# Mutating an antibody against diphthamide biosynthesis protein 3

The target, diphthamide biosynthesis protein 3: MAYILEDYDEVDIEQMEYSKGKGIFTYPCPCGDRFEISIEELLNGEEIATCPSCSLIIKVNYLPEDLDKYALIQEEISVQSIFGV

The starting antibody Fv: VH: EVQLQESGPSLVKPSQTLSLTCSVTGDSVTSGGWSWIRKFPGNKLEYMGYINYNGSTNYHPSLKSRISITRDTSKNQYYLQLNSVTTEDTATYYCASGNLSVWGAGTTVTVSS VL: DIVLTQSPATLSVTPGDSVSLSCRASQSVSMKLHWYQQKSHESPRLLIKYVSLRESGIPSRFSGSGSGTDFTLSINSVETEDFGMYFCQQSSLSPSTFGGGTKLEIK

In silico complex, binder last:
Amino acid sequence: MAYILEDYDEVDIEQMEYSKGKGIFTYPCPCGDRFEISIEELLNGEEIATCPSCSLIIKVNYLPEDLDKYALIQEEISVQSIFGV
Amino acid sequence: EVQLQESGPSLVKPSQTLSLTCSVTGDSVTSGGWSWIRKFPGNKLEYMGYINYNGSTNYHPSLKSRISITRDTSKNQYYLQLNSVTTEDTATYYCASGNLSVWGAGTTVTVSS
Amino acid sequence: DIVLTQSPATLSVTPGDSVSLSCRASQSVSMKLHWYQQKSHESPRLLIKYVSLRESGIPSRFSGSGSGTDFTLSINSVETEDFGMYFCQQSSLSPSTFGGGTKLEIK
Repeated sequence: MAYILEDYDEVDIEQMEYSKGKGIFTYPCPCGDRFEISIEELLNGEEIATCPSCSLIIKVNYLPEDLDKYALIQEEISVQSIFGV
Repeated sequence: EVQLQESGPSLVKPSQTLSLTCSVTGDSVTSGGWSWIRKFPGNKLEYMGYINYNGSTNYHPSLKSRISITRDTSKNQYYLQLNSVTTEDTATYYCASGNLSVWGAGTTVTVSS
Repeated sequence: DIVLTQSPATLSVTPGDSVSLSCRASQSVSMKLHWYQQKSHESPRLLIKYVSLRESGIPSRFSGSGSGTDFTLSINSVETEDFGMYFCQQSSLSPSTFGGGTKLEIK
């Protein structure tokens, strides 16, 4: 228990998968789910990706410049999502 | 080391516009997200909104019709504008980094006739 | 909006006591729950981020636990400089919201 809360991995953003449809970056979690962080969270300076199924976290390493190409992709997806549920 | 400092009026009349400035030193205003938070009498904190890396904004829904957060990269500042204030807007206003790890000292604004 | 309910509203203790402060969310915030201290005449100070990660410079007597809707800030052996207000904050769903606070005061 204590190891998980005090000890977490760092992952470079280029090692993560980007989901165009959801606007999120993901990375495999040991629990079998995936860590998630959204492009909006990153644009606001967040760097911790969380797992929806467990309490594990990772730190995402990135530079502000790394987000520029994804900000364009995010704008595209927002238009497509207008009529989605 | 990043430092934030609020400036602006301490007294604003009802129906006027409250305008505050946050001066950022030790980092560029374009390298992160920046927030405005206020604390009402009685210790209630409200997250008012933020401006992120690319200049896009997100506002508390109850303030959306009256609030504007902008920035000036040449001055390394960002701003809060709150229109049509009432006595219910009396609060201490803080600027803060987007992840709320760094806060300004706060500025108390009273809305009164 | 996600409502964060902190309890107790006031906690009166003697230095050296160990205490737990509760924060409960009206719906799951996963691990996106953060804790702040605010002393009189000061701005809030981030203590714990993402439930359990201590911010740099925060003494090890502060720790956090929980997930989903039920969260705890623990202070092991309260020191005199620890008295003040403690707020939880969620960053899971916009708008981000704060709890009503717990006042930690000397008995």

On the target, the heavy chain meets helical residues Leu43, Asn44, Pro64 and Leu67. The light chain covers strand residues Ile48, Thr50 and Ile57 and reaches the acidic Glu41 and Glu46.

Antibody residues are labelled heavy or light and numbered sequentially along each chain. All structures and outcomes here are model predictions, plausible but untested. The starting design is the current lead until a mutant beats it.

## Heavy Ser31 to Phe, light Tyr50 to Asp

Q: What if CDR-H1 gains a ring and CDR-L2 loses one?

A: The model rates this mutant less likely to bind. Heavy Ser31 has no stable contact, but light Tyr50 hydrogen-bonds to target Glu46 and rests on Ile48 and Thr50. Asp might repel Glu46, though no reliable pose emerges to check.

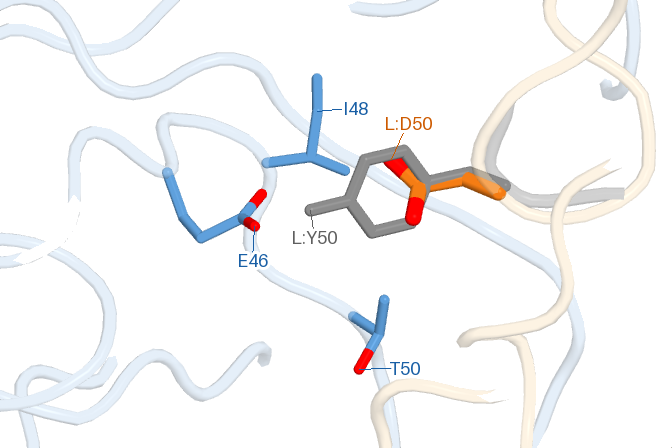
Light Tyr50 (gray) to Asp (orange), overlaid on the earlier pose, with target Glu46, Ile48 and Thr50 (blue). Dashes in these pictures mark polar contacts in a single prediction; the discussion ignores those that don't recur across predictions.

## Heavy Tyr53 to Ser, light Leu53 to Ser

Q: How do two small polar side chains fare?

A: Predicted binding becomes less likely, and the pose is uncertain. Heavy Tyr53 covers target Leu43, Pro64 and Leu67, while light Leu53 touches Tyr8 and Ile57. Serine probably offers these greasy patches too little.

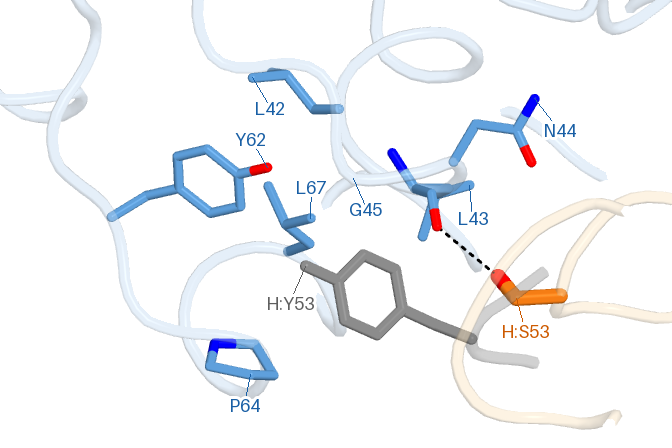
Heavy Tyr53 to Ser, with target Leu43, Pro64 and Leu67.

## Light Ser30 to Gly, light Tyr50 to Trp

Q: What about a larger ring in CDR-L2 and a more flexible CDR-L1?

A: The mutant is less likely to bind, by the model, which cannot place it confidently. Light Ser30 only grazes target Thr50 and Cys51. Trp stays aromatic but lacks the hydroxyl that tyrosine offers target Glu46.

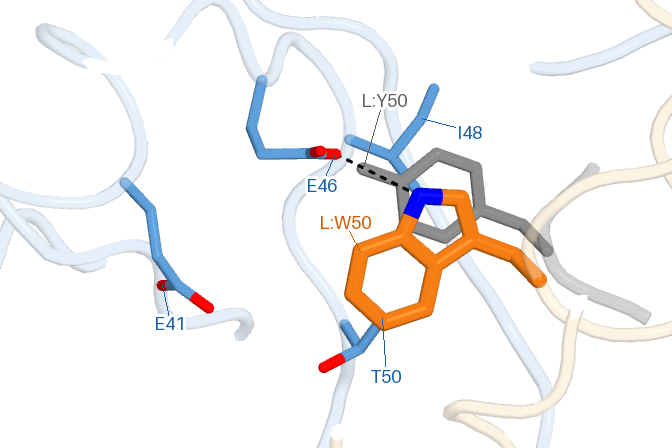
Light Tyr50 to Trp, with target Glu46, Ile48 and Thr50.

## Heavy Tyr50 to Arg, heavy Tyr53 to Glu

Q: What happens when CDR-H2 trades rings for charges?

A: The computed chance of binding falls, with no dependable pose. Heavy Tyr50 lies against target Asn44, and heavy Tyr53 against the Leu43 patch, where burying a charge could be costly.

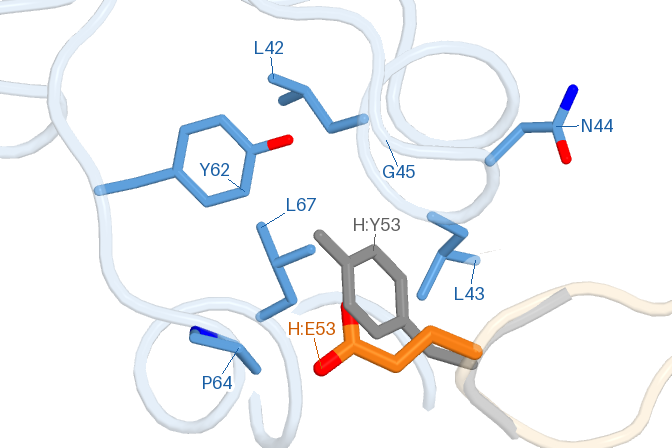
Heavy Tyr53 to Glu, overlaid on the earlier pose, with target Leu43, Pro64 and Leu67.

## Heavy Gly33 to Leu, heavy Tyr50 to Lys

Q: How do added bulk and a positive charge play out?

A: Binding looks less likely to the model, and placement is unresolved. Heavy Gly33 skims target Leu43 and Asn44, so Leu may crowd them, while Lys removes the ring against Asn44.

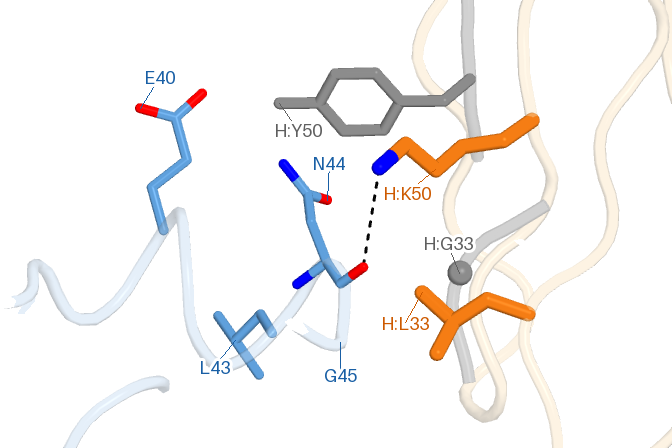
Heavy Gly33 to Leu and Tyr50 to Lys, with target Glu40, Leu43 and Asn44.

## Heavy Ile51 to Pro, heavy Asn54 to Asp

Q: What do a proline and an acid do to CDR-H2?

A: The mutant is about as likely to bind, by the model, and is not kept. Heavy position 51 has no stable contact either way. The pose shifts, and heavy position 54 goes from brushing target Leu43 and Ala71 to brushing Gln74 and Ser78. Heavy Tyr50 and the heavy Gly33 backbone gain hydrogen bonds to target Asn44, without evident benefit.

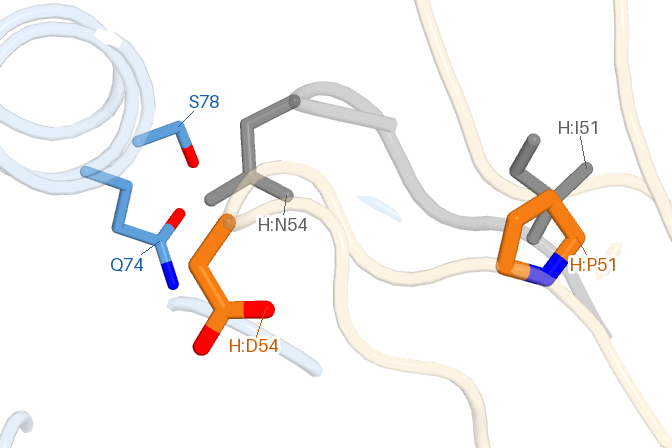
Heavy Ile51 to Pro and Asn54 to Asp, with the old binder overlaid on the new pose near target Gln74 and Ser78.

## Heavy Tyr53 to Asn, light Tyr50 to Val

Q: What if each chain swaps a tyrosine for something smaller?

A: Binding is predicted to be less likely, with no trustworthy pose. Asn is polar for the target's Leu43 patch, and Val cannot hydrogen-bond to Glu46 through its side chain.

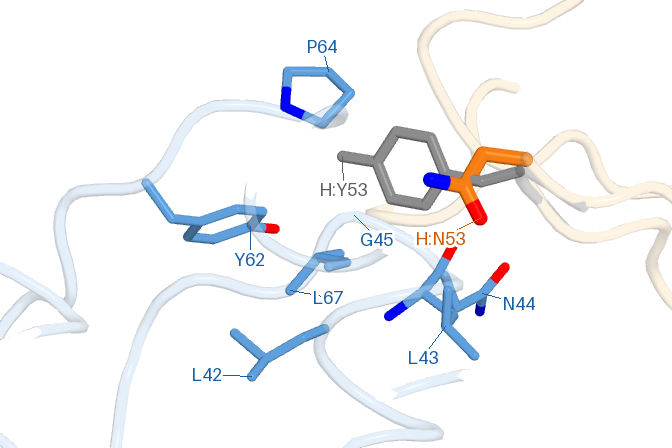
Heavy Tyr53 to Asn, overlaid on the earlier pose, with target Leu43, Pro64 and Leu67.

## Heavy Ser31 to Asp, light Tyr50 to Lys

Q: How does a new charge on each chain fare?

A: The model finds binding less likely and settles on no pose. Lys could in principle pair with target Glu46, but it gives up the ring on Ile48 and Thr50. Heavy Asp31's part is unknown.

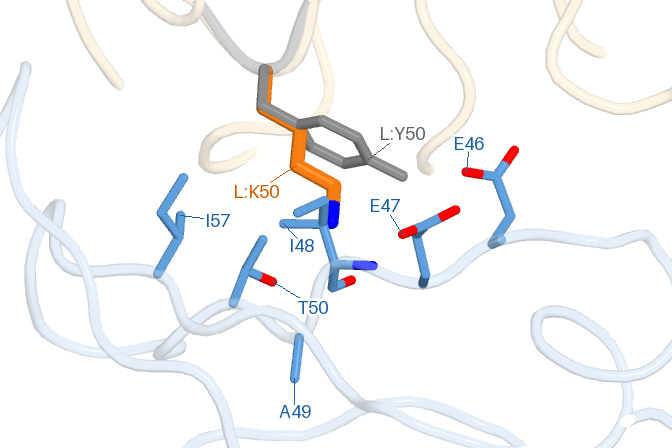
Light Tyr50 to Lys, overlaid on the earlier pose, with target Glu46, Ile48 and Thr50.

## Light Lys32 to Asn, light Leu53 to Phe

Q: What if the light chain sheds a charge and adds a ring?

A: This pair is less likely to bind, by the model, and its pose is unclear. Neutral Asn cannot keep light Lys32's salt bridge to target Glu41, and Phe may fit poorly beside Tyr8 and Ile57.

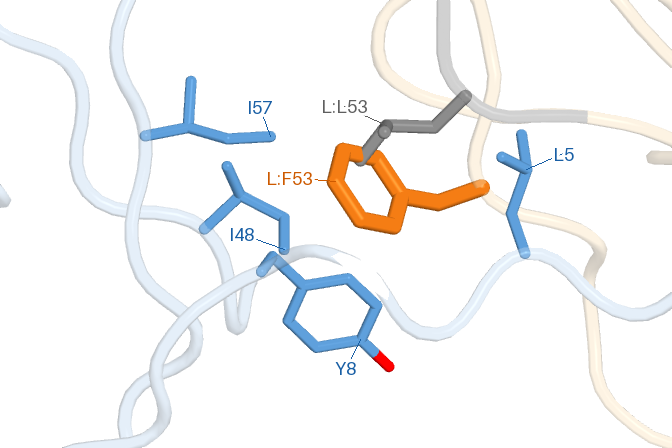
Light Leu53 to Phe, with target Tyr8, Ile48 and Ile57.

## Heavy Asn52 to Phe, heavy Tyr53 to Arg

Q: What comes of two large neighbors in CDR-H2?

A: The modelled likelihood of binding drops, leaving no convincing pose. Both original residues touch target Leu43. Phe may crowd it, and Arg brings charge to a nonpolar surface.

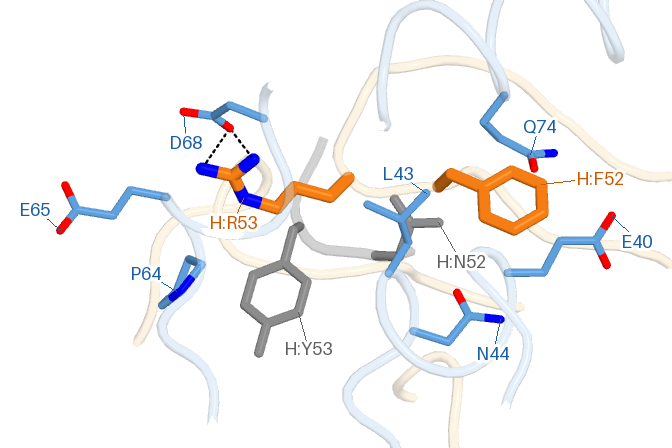
Heavy Asn52 to Phe and Tyr53 to Arg, with target Leu43, Asn44 and Pro64.

## Light Tyr50 to Pro, light Ser52 to Arg

Q: How does CDR-L2 respond to proline and arginine?

A: The model judges binding less likely and cannot dock the mutant reliably. Pro removes the ring and hydroxyl facing target Ile48 and Glu46, while Arg replaces a serine touching Leu5. Their effects cannot be separated here.

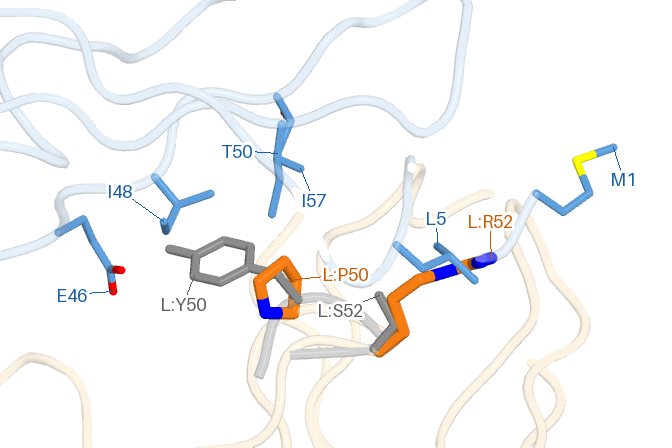
Light Tyr50 to Pro and Ser52 to Arg, overlaid on the earlier pose, with target Leu5, Glu46 and Ile48.

## Heavy Tyr53 to Met, light Leu53 to Ile

Q: What about different hydrophobic shapes at both positions?

A: This mutant is far more likely to bind, by the model, and becomes the current lead. The pose shifts. Heavy Met53 still covers target Leu43, Pro64 and Leu67, and adds a backbone-to-backbone hydrogen bond with Leu43. Light Ile53 keeps target Tyr8 and Ile57 and adds Ile48. Either mutation, or both, may improve the fit.

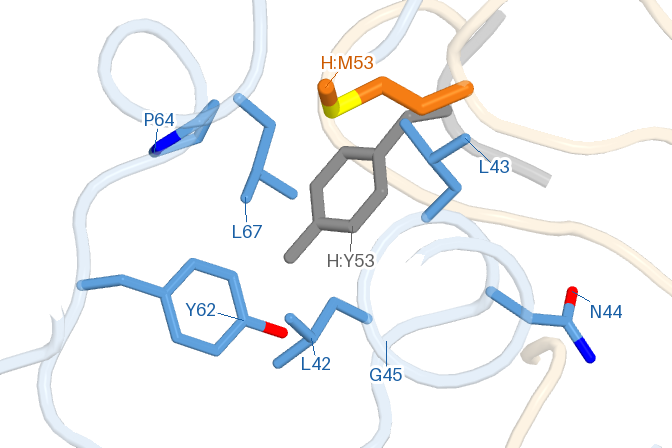
Heavy Tyr53 to Met, with target Leu43, Pro64 and Leu67.

## Heavy Gly33 to Ala, heavy Met53 to Gln

Q: What do an extra methyl and an amide change?

A: Predicted binding becomes far less likely than for the current lead. In a shifted pose, heavy Ala33 presses on target Asn44, which glycine only skimmed. Heavy Gln53 still touches target Leu43 and hydrogen-bonds to Pro64's backbone, but loses the Leu43 backbone bond and the packing on Pro64 and Leu67. Lost hydrophobic cover may be responsible, though Ala could contribute.

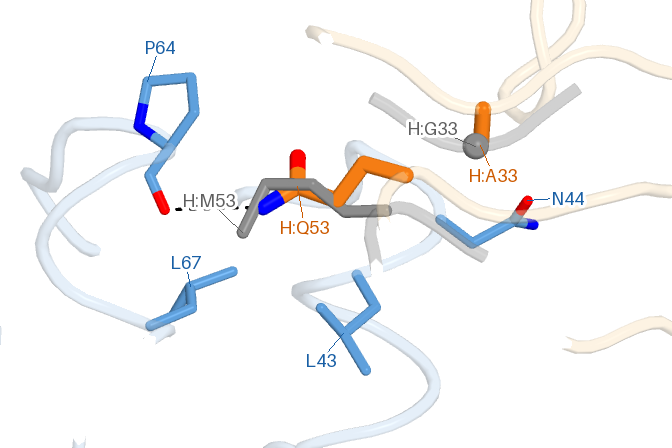
Heavy Gly33 to Ala and Met53 to Gln, with target Leu43, Asn44, Pro64 and Leu67.

## Heavy Asn54 to Leu, light Ser52 to Arg

Q: How do leucine in CDR-H2 and arginine in CDR-L2 fare together?

A: The model rates binding more likely, making this the current lead. Heavy position 54 gives up a hydrogen bond to target Ala71's backbone but now packs against Leu43 as well as Ala71, plausibly extending the hydrophobic cover. Light Ser52 has no stable contact in the previous lead, whereas Arg hydrogen-bonds to target Ser55's backbone.

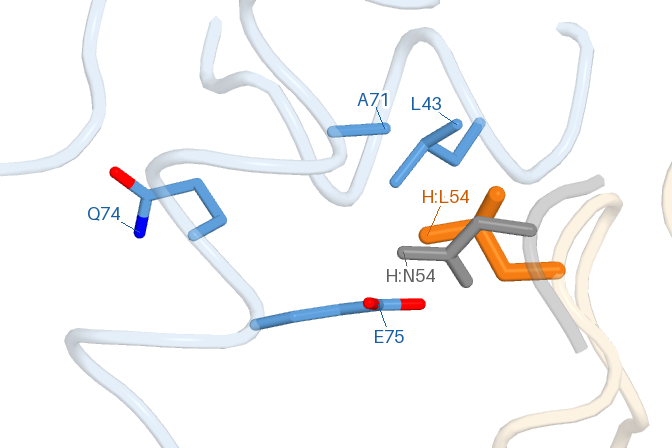
Heavy Asn54 to Leu, with target Leu43 and Ala71.

## Heavy Gly32 to Asn, light Met31 to Gln

Q: What does an amide in each CDR1 do?

A: Binding is again more likely, by the model, and this mutant takes over as the current lead. Light Gln31 keeps methionine's contact with target Ser55, adds Thr50, and hydrogen-bonds to the backbones of Cys51 and Cys54. Heavy Asn32 only grazes target Leu43, as glycine did, plus Asn44 and Gly45. The gains apparently outweigh losing heavy Met53's contact with target Leu67 and the hydrogen bonds from heavy Asn99 to Gly45 and light Arg52 to Ser55.

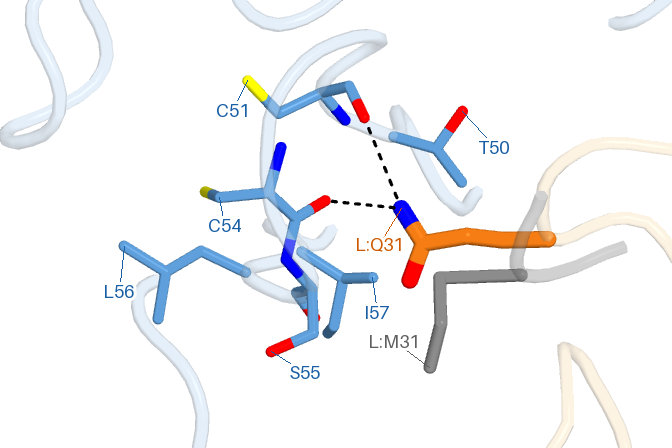
Light Met31 to Gln, with target Thr50, Cys51, Cys54 and Ser55.

## Heavy Gly98 to Thr, light Tyr50 to Asn

Q: What if CDR-H3 gains a side chain while CDR-L2 shrinks one?

A: The computed chance of binding falls, so the current lead stays. Heavy Thr98 hydrogen-bonds to target Asn44, as glycine's backbone did, and packs against Asn44 and Val85. Light Asn50 keeps target Ile48 but loses Glu46 and Thr50, a plausible cause. Light Ile53 gains contact with target Ile48, while heavy Met53 loses Pro64.

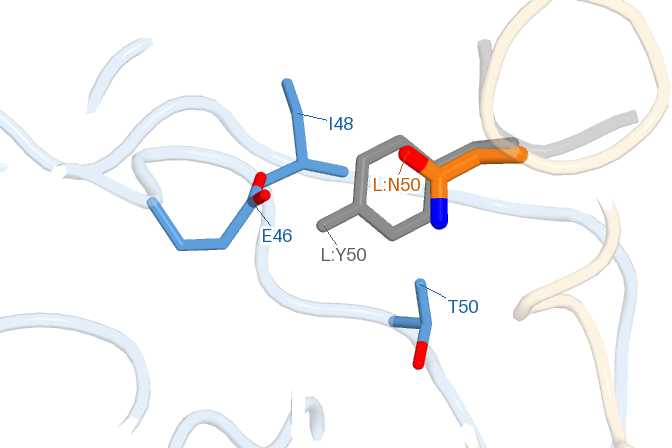
Light Tyr50 to Asn, with target Glu46, Ile48 and Thr50.

## What this target wants

The best design carries heavy Asn32, Met53 and Leu54 with light Gln31, Arg52 and Ile53. By the model, it is far more likely to bind than the start, with a confidently predicted interface.

Its sequence: VH: EVQLQESGPSLVKPSQTLSLTCSVTGDSVTSNGWSWIRKFPGNKLEYMGYINMLGSTNYHPSLKSRISITRDTSKNQYYLQLNSVTTEDTATYYCASGNLSVWGAGTTVTVSS VL: DIVLTQSPATLSVTPGDSVSLSCRASQSVSQKLHWYQQKSHESPRLLIKYVRIRESGIPSRFSGSGSGTDFTLSINSVETEDFGMYFCQQSSLSPSTFGGGTKLEIK

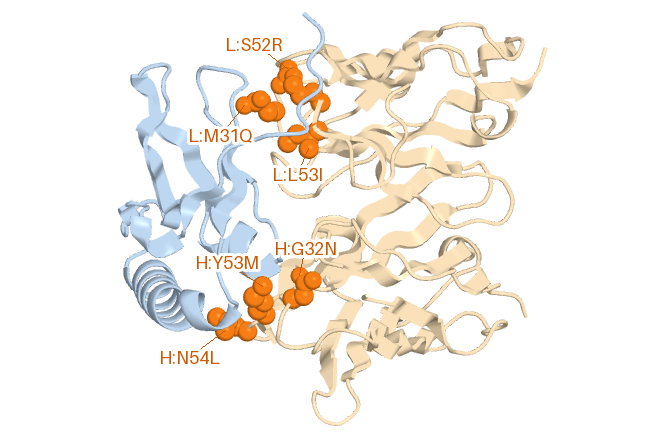
The final complex, with the target pale blue, the antibody pale orange and mutated side chains as orange spheres.

Every mutation comes paired, so individual preferences are inferences. On the heavy chain, the predictions favor nonpolar, aliphatic side chains over target Leu43, Pro64 and Ala71, supplied by Met53 and Leu54. Heavy Tyr50 and Asn52 hydrogen-bond to target Glu40, and heavy Gly98's backbone to Asn44.

On the light chain, they favor Tyr50, with its hydroxyl on target Glu46 and its ring on Ile48 and Thr50. Light Gln31 offers an amide to the target's cysteine loop backbone, and light Ile53 a branched hydrophobe to Ile57. Positive light Lys32 and Arg54 pair with target Glu41 and Glu6.

The predictions argue against polar or charged replacements at heavy 53 and against replacing Tyr50 on either chain. With thinner evidence, they also disfavor enlarging heavy Gly33 or removing the charge at light 32.